# Editing a minibinder against polyhydroxyalkanoic acid synthase

The target is a polyhydroxyalkanoic acid synthase from Pseudomonadota, possibly a single domain of it.

Target sequence: MSKPLVVSIPHSLGREEAIRRLKNGLSGARTQYSQYLTVNEETWDENQLAFRVTALKQAVSGTIDVAEDHVRLEVVLPWLLAKLADGAQTLIRDKGRLMLEKK

Starting binder: NEEEEEELLEEILKQLKKAQKFYKIIFLFLVRIFRSLQEEEGEGEEEEEEIVEKIRREMEKEFNELYEEVMKALKNQ

Here is the predicted structure of the unmutated complex.
């Protein structure tokens, strides 16, 4: 049911510099979006960040693993919240169509 | 009956709008964090777009799964 979202982002910074930049990035993101979300957990264990964020009463957990030449993000999204692209627009535009077709 | 079906559709649309907003907030949060990996030279516009696109693609994939589950539920009434 819940599947992690996985993204790998290459870098050439080396692990220590990448960690430093990610710490600054998280601090900046927390401040920039404080009116929309709360960072409930930020825990570093050597080269891995574990985080938990709440927005709109929904929680997301994830990890960022920092290697020498890439960073790997894993995020566990609430399974009901992963499908926003064209579906929502289509449903809004076609309001009631599914129900009318059943009639 | 028709009133129950209309109420279901309205609730589904409300939930999808909430999900879209939540997804956008999380997307922006993640992009902001990872932008810091590329900020150093200031000429990394193409690299920044690459990071954003990778994150967008994965998050859209998750959204498509939710949409499919919603459509399945609408068929099973």
């Amino acid at each position: 049911m819940s599947k992690p979202l996985v993204v790998s982002i290459p870098h050439s910074l080396g692990r220590e510099e990448a960690i430093r930049r990610l710490k600054n990035g998280l601090s900046g993101a927390r401040t920039q979006y404080s009116q929309y979300l709360t960072v409930n957990e930020e825990t570093w264990d050597e080269n891995q960040l574990a985080f938990r964020v709440t927005a709109l009463k929904q929680a997301v957990s994830g990890t960022i693993d920092v290697a020498e030449d890439h960073v790997r993000l894993e995020v566990v999204l609430p399974w009901l919240l992963a499908k926003l692209a064209d579906g929502a627009q289509t449903l809004i535009r076609d309001k009631g169509r599914l129900m009318l077709e059943k009639k | 009956n028709e009133e129950e079906e209309e109420e279901l559709l309205e609730e589904i649309l409300k939930q999808l709008k909430k999900a879209q907003k939540f997804y956008k907030i999380i997307f922006l949060f993640l992009v902001r964090i990872f932008r810091s990996l590329q900020e150093e030279e200031g000429e990394g516009e193409e690299e920044e777009e690459e990071i954003v696109e990778k994150i967008r693609r994965e998050m859209e994939k998750e959204f498509n799964e939710l949409y499919e589950e919603v459509m399945k539920a609408l068929k099973n009434q």

All structures and binding outcomes below were predicted by computer rather than measured.

## A19->Q, I33->T, Q38->F, A73->G

Together, A19->Q, I33->T, Q38->F and A73->G likely favored complex formation. On the binder's first helix, Q19 exchanged alanine's contact with target L81 for a hydrogen bond to target Q58. The smaller T33 kept target L26 and added G25, while binder F38 and G73 only grazed the target. The new polar anchor may have helped, but the binder also shifted, so no single edit earned the credit. This mutant became the incumbent.

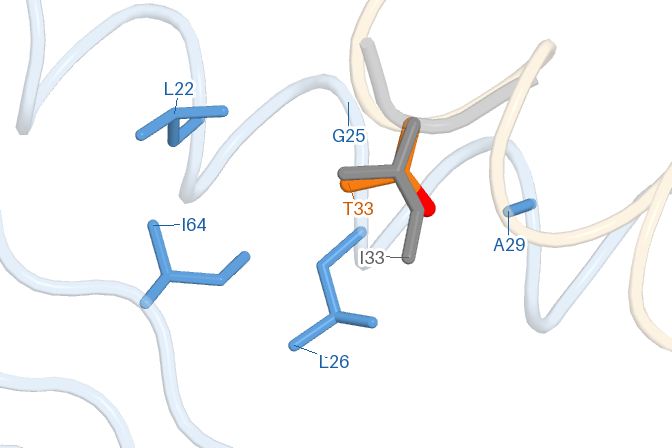
Binder edit I33->T near target G25, L26 and A29, with the old side chain gray, the new one orange and target residues blue. The close-ups each come from a single predicted structure, whose polar contacts are dashed; the discussion ignores those that don't recur across predictions.

## Q19->M, R32->M, L37->K, M71->Y

With Q19->M, R32->M, L37->K and M71->Y, predicted affinity fell steeply. The mutant could not be placed reliably, leaving only the old contacts to reason from. Methionine could not reproduce the hydrogen bonds from binder Q19 to target Q58 or from binder R32 to target Q32. Lysine also brought a charge to where binder L37 had nestled against target A18 and L22. The edits were dropped.

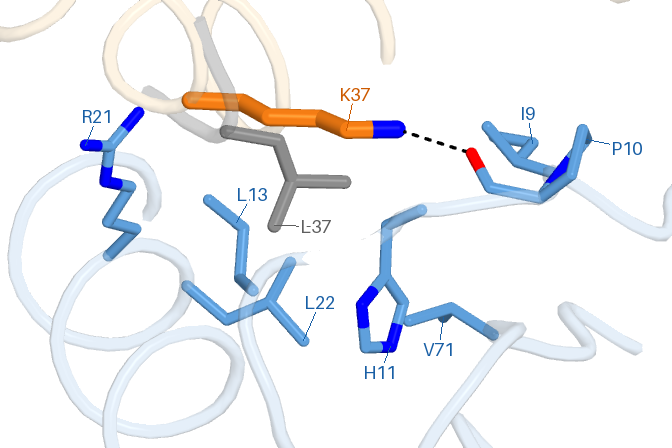
Binder edit L37->K near target L13, R21, L22 and V71.

## E5->G, L8->V, S36->I, E65->M

In the mutant carrying E5->G, L8->V, S36->I and E65->M, modelled recognition of the target was poorer. Binder G5 lost glutamate's contact with target L91, although V8 still reached it. Binder I36 stayed against target R21 with a backbone hydrogen bond, and M65 found no partner. Glycine and the branched valine and isoleucine may also have suited the helix less well. The incumbent stayed.

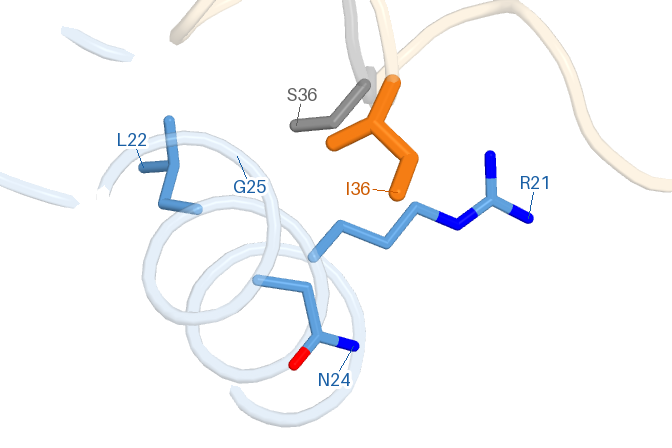
Binder edit S36->I near target R21, N24 and G25.

## Q19->R, Y23->E, L66->W, M71->D

After Q19->R, Y23->E, L66->W and M71->D, the binder was expected to bind worse. Binder R19 bonded to the backbone of target P78 instead of to Q58, and E23 largely gave up tyrosine's contact with target L77. On the second helix, W66 lay against target W79 and L80 rather than L81, and D71 formed a salt bridge with target R93. These gains apparently did not repay the lost contacts, and nothing was kept.

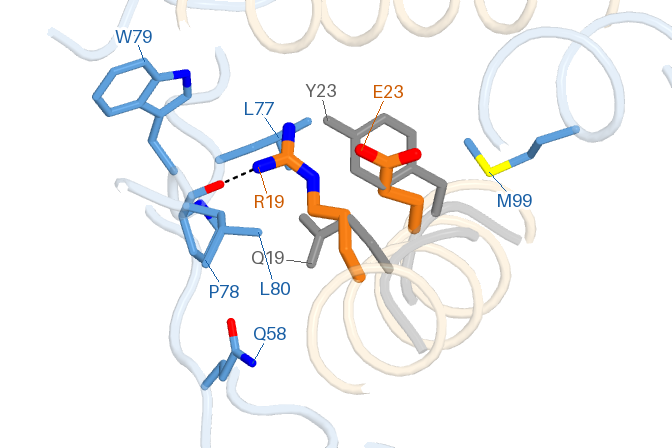
Binder edits Q19->R and Y23->E near target Q58, L77, P78 and L80.

## Q19->R, E40->D, E62->N, M71->A

The combination of Q19->R, E40->D, E62->N and M71->A likely disfavored complex formation. This time binder R19 preserved the bond to target Q58. In the binder's loop, however, the shorter D40 lost the salt bridge to target R21 and sat near the like-charged target E17, a plausible penalty. Binder N62 traded contact with target L77 for a bond to the backbone of target K3. The incumbent was retained.

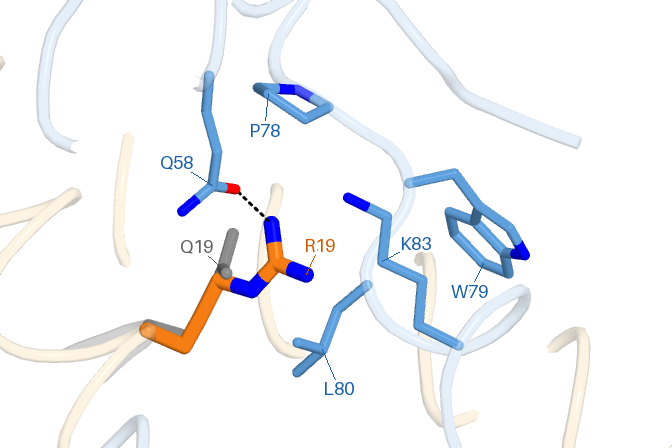
Binder edit Q19->R near target Q58, L80 and K83.

## F34->I, S36->G, E48->L, N76->G

Through F34->I, S36->G, E48->L and N76->G, predicted affinity rose. Binder F34 had reached target I9, L22, I64, V71 and L73, whereas I34 held only I9. Binder G36 gave up serine's bond to the backbone of target R21, and L48 and G76 had no lasting partners. Meanwhile, binder F29 and L30 gained target F51, and binder L37 regained target V71. Trimming side chains may have let the helix settle more snugly into the hydrophobic surface. This mutant became the incumbent.

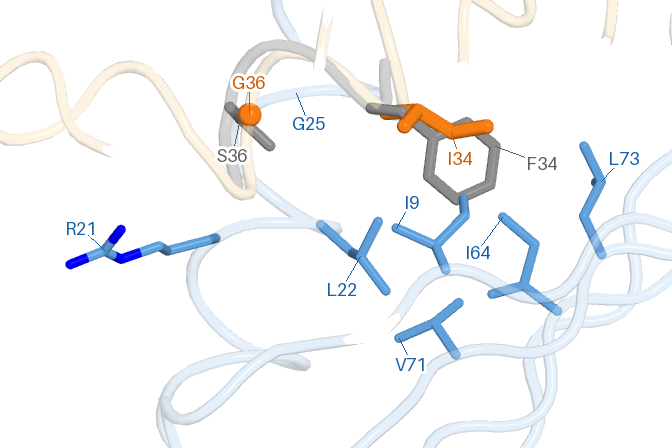
Binder edits F34->I and S36->G near target I9, R21, L22, G25 and L73.

## I34->L, E62->V

In the I34->L, E62->V mutant, computed recognition of the target was essentially intact. Binder L34 met target I9 just as its isomer had. Binder V62 rested against target L77 and W79, which glutamate had only brushed. That added contact brought no net advantage, so the incumbent stayed.

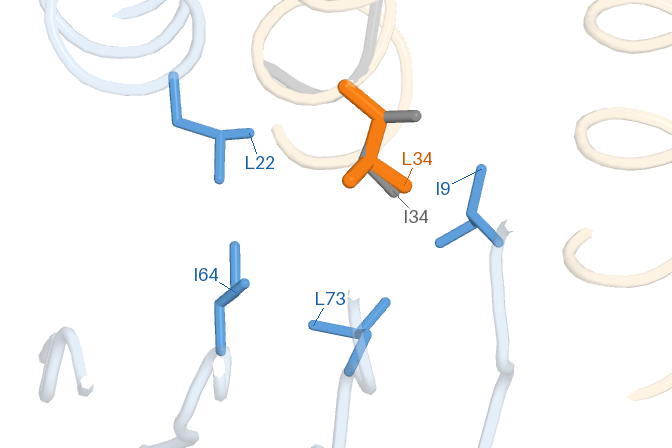
Binder edit I34->L near target I9, L22, I64 and L73.

## L30->K, G36->D

With L30->K and G36->D, the binder ended up binding far worse in the prediction. No dependable arrangement of the complex emerged. Binder L30 had lain against F51, L73 and V75 on the target's strands, where burying a lysine would probably be costly. Aspartate may also have crowded the space near target R21 and G25. Both edits were discarded.

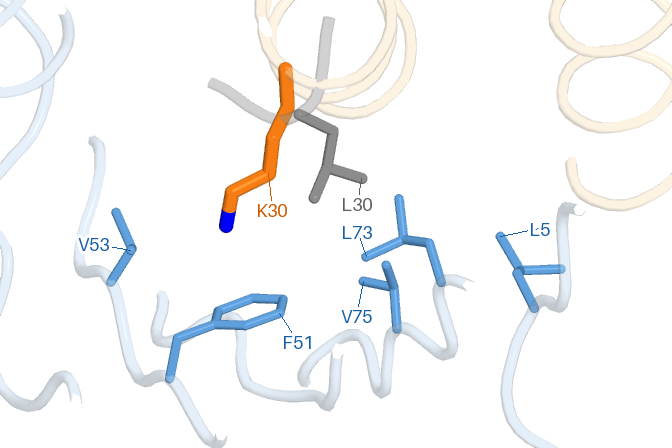
Binder edit L30->K near target F51, V53, L73 and V75.

## R32->H, I34->A, F38->D, L74->M

Together, R32->H, I34->A, F38->D and L74->M likely disfavored complex formation strongly. Binder H32 still lay along target G28, A29 and Y33 but lacked arginine's hydrogen bond to target Q32. Binder A34 and D38 both let go of most or all contact with target I9, and M74 moved from target I92 to L98. Losing polar and hydrophobic anchors together could explain the large drop. The incumbent remained.

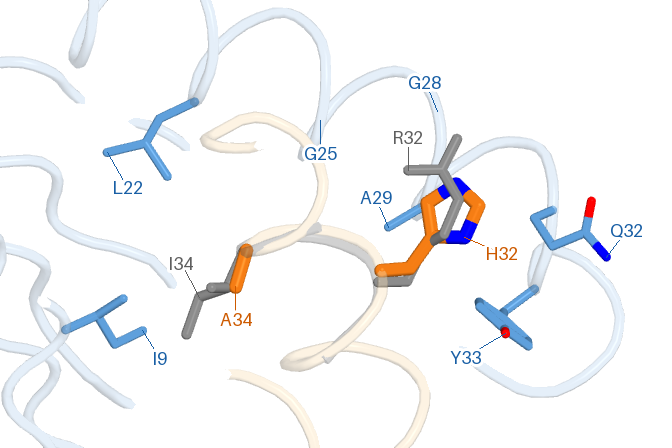
Binder edits R32->H and I34->A near target I9, G28, A29, Q32 and Y33.

## L16->E, I26->P, L37->F, I51->L

When the binder carried L16->E, I26->P, L37->F and I51->L, its modelled affinity fell sharply. Its position on the target was uncertain. Binder I26 had contacted target V53 and V60 from mid-helix, where proline would interrupt backbone hydrogen bonding. Phenylalanine may also have been too bulky for binder L37's niche among target A18, L22 and V71. None of the edits was adopted.

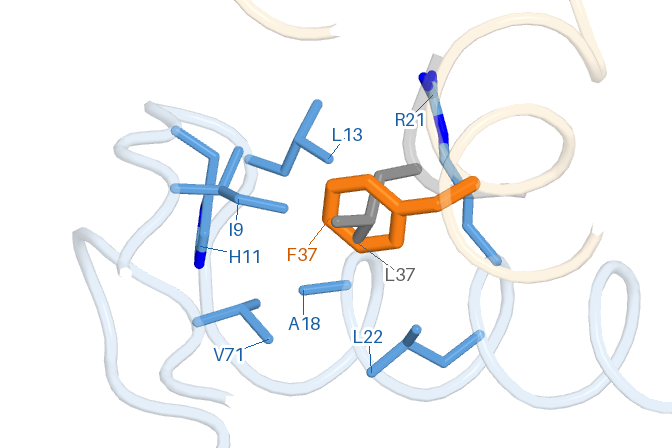
Binder edit L37->F near target A18, R21, L22 and V71.

## E5->S, I12->L, I34->M, G36->K

In the mutant with E5->S, I12->L, I34->M and G36->K, predicted recognition was poorer. Binder S5 and L12 no longer held target L91, and L12 also lost A88. Binder M34 kept target I9, while K36 pressed against target R21 and G25, bringing positive charge near an arginine. The binder shifted and its F29 left target F51, perhaps because lysine needed more room. The incumbent stayed.

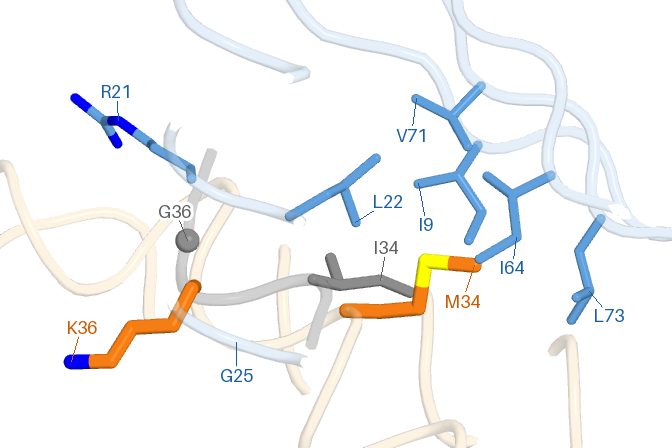
Binder edits I34->M and G36->K near target I9, R21, L22 and G25.

## I25->Q, I26->Y, R32->Q, E62->D

As for I25->Q, I26->Y, R32->Q and E62->D, the binder was predicted to bind far worse. The polar binder Q25 retained target Y36 but lost L37, A55 and L56. The larger Y26 swapped target V53 for V75, and binder Q32 made no hydrogen bond to target Q32. Binder D62 remained marginal. Binder F29 and L30 lost contacts too, suggesting a disturbed hydrophobic core. The mutant was set aside.

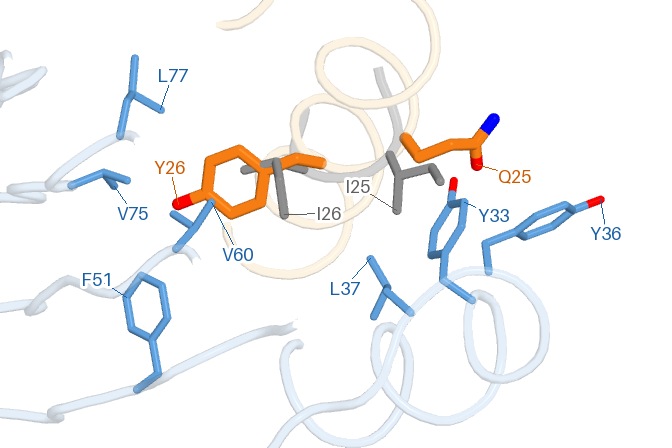
Binder edits I25->Q and I26->Y near target Y36, L37, V60 and V75.

## Y23->F, E69->M

The pair Y23->F and E69->M likely favored complex formation. Without its hydroxyl, binder F23 lost a bond to the backbone of target P78 but nestled against target L77, P78 and L80. Binder M69 reached target G96 and M99, where glutamate had made no lasting contact. Binder L8 and L9 also gained target A88 and L91, respectively. Nonpolar side chains seemed to suit this region, though neither edit was tested alone. This mutant became the incumbent.

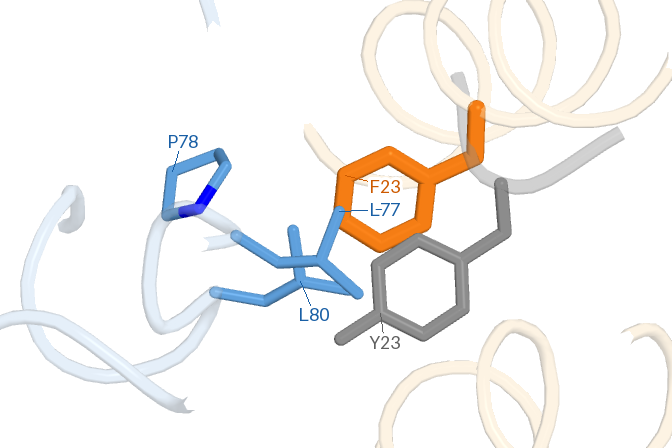
Binder edit Y23->F near target L77, P78 and L80.

## T33->I, I34->L, E46->K, E62->I

Through T33->I, I34->L, E46->K and E62->I, computed affinity fell. In the new incumbent, binder E62 hydrogen-bonded to target W79 and the backbone of L80 and L81, which isoleucine's side chain could not do. Binder I33 lost target G25, L34 kept target I9, and K46 had no partner. The binder also shifted. Valine at binder position 62 had been tolerated before those bonds appeared, so the cost of an edit may depend on its background. Nothing was kept.

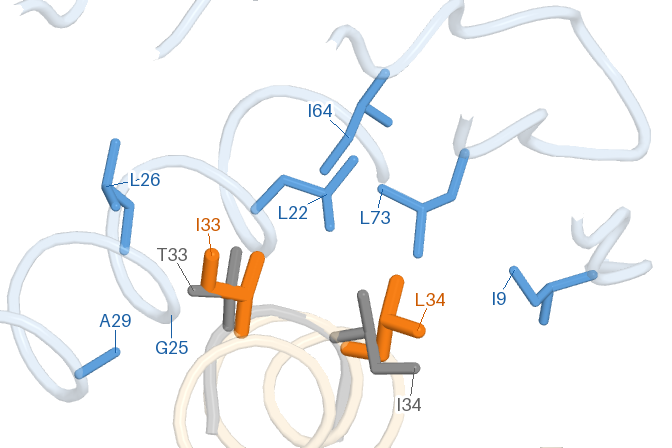
Binder edits T33->I and I34->L near target I9, G25 and L26.

## E5->I, L28->N

In the E5->I, L28->N mutant, modelled recognition was poorer. Binder I5 still met target L91 and N28 still met target Y33, so these contacts did not explain the result. Asparagine offers an aromatic ring less nonpolar surface than leucine and is a poorer helix former, which may have mattered. Elsewhere, binder L16 and F29 lost target L80 and F51, respectively. The incumbent remained.

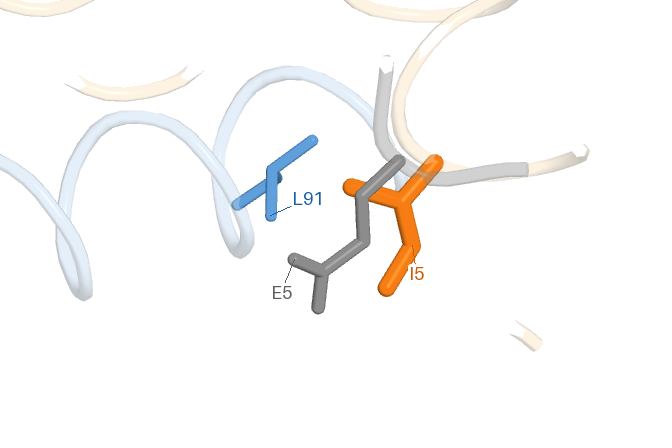
Binder edit E5->I near target L91.

## L28->M, R32->H, I34->M, F63->I

With L28->M, R32->H, I34->M and F63->I, the binder was expected to bind far worse. Binder M28 kept target Y33 and M34 added target L73, but H32 again lacked the bond to target Q32. Binder I63 lost a faint contact with target L80. The binder shifted, and its L8, I12 and L16 lost contacts. Every mutant lacking binder R32 had fared far worse, which implicated that residue without isolating it. The edits were dropped.

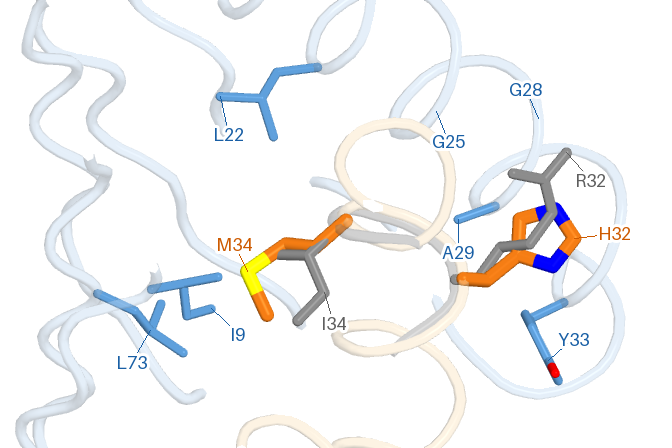
Binder edits R32->H and I34->M near target I9, A29, Y33 and L73.

## F38->V, E39->Q, E62->Y, G73->L

Together, F38->V, E39->Q, E62->Y and G73->L likely disfavored complex formation. The smaller binder V38 lost target I9, and Q39 lost a backbone hydrogen bond to target R21. Binder Y62 turned to target S2 and L77, abandoning glutamate's bonds around target W79 to L81. Binder L73 made only glancing contact, apparently too little to compensate. The incumbent stayed.

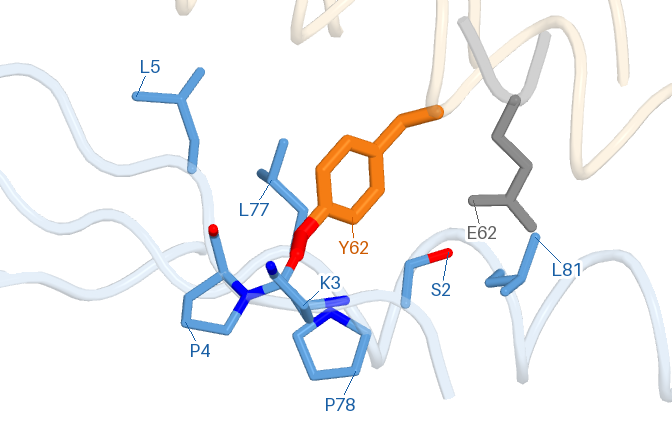
Binder edit E62->Y near target S2, K3, L77 and L81.

## I12->Q, K21->G, L28->A, F29->W

After I12->Q, K21->G, L28->A and F29->W, predicted affinity fell steeply. Binder Q12 lost isoleucine's hydrophobic contacts with target L84, A88 and I92. Binder G21, A28 and W29 kept their partners, but the binder shifted. Tryptophan's bulk or a helix loosened by glycine could have added to the loss. This mutant was not carried forward.

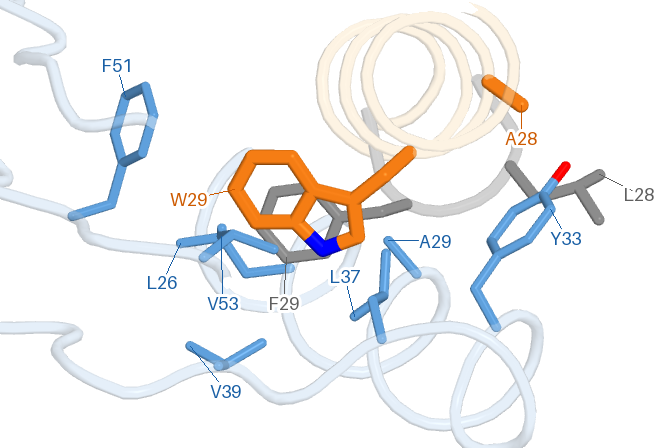
Binder edits L28->A and F29->W near target L26, Y33, L37, F51 and V53.

## The resulting binder

The best design combined A19->Q, Y23->F, I33->T, F34->I, S36->G, Q38->F, E48->L, E69->M, A73->G and N76->G. It was predicted to bind far better than the starting binder, with a confidently modelled interface.

Final binder: NEEEEEELLEEILKQLKKQQKFFKIIFLFLVRTIRGLFEEEGEGEEELEEIVEKIRREMEKEFNELYEMVMKGLKGQ

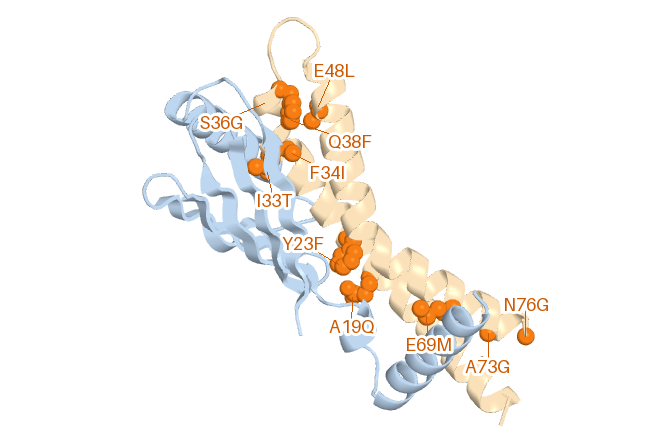
The final complex, with the target pale blue, the binder pale orange and side chains that differ from the start as orange spheres.

## What this target wants

The predictions favored an unbroken first helix with a long hydrophobic face. At its center, binder F22, I25, I26, F29 and L30 covered target L26, L37, F51, V53, V60, L73 and V75. Binder I34, L37 and F38 gathered around target I9, with leucine also tolerated at position 34. Nonpolar binder L8, I12, F23 and M69 engaged the target from L77 to M99.

The favored polar anchors were binder R32 to target Q32, binder Q19 to target Q58, and binder E62 to target W79 and the nearby backbone. Small residues, threonine and glycine, appeared to suit binder positions 33 and 36, facing target G25.

Although edits were always tested in groups, the predictions argued against charge at binder positions 30 and 37, polar residues at 12 and 25, proline or extra bulk in the core, and replacing R32. They favored a close fit over simply adding contacts.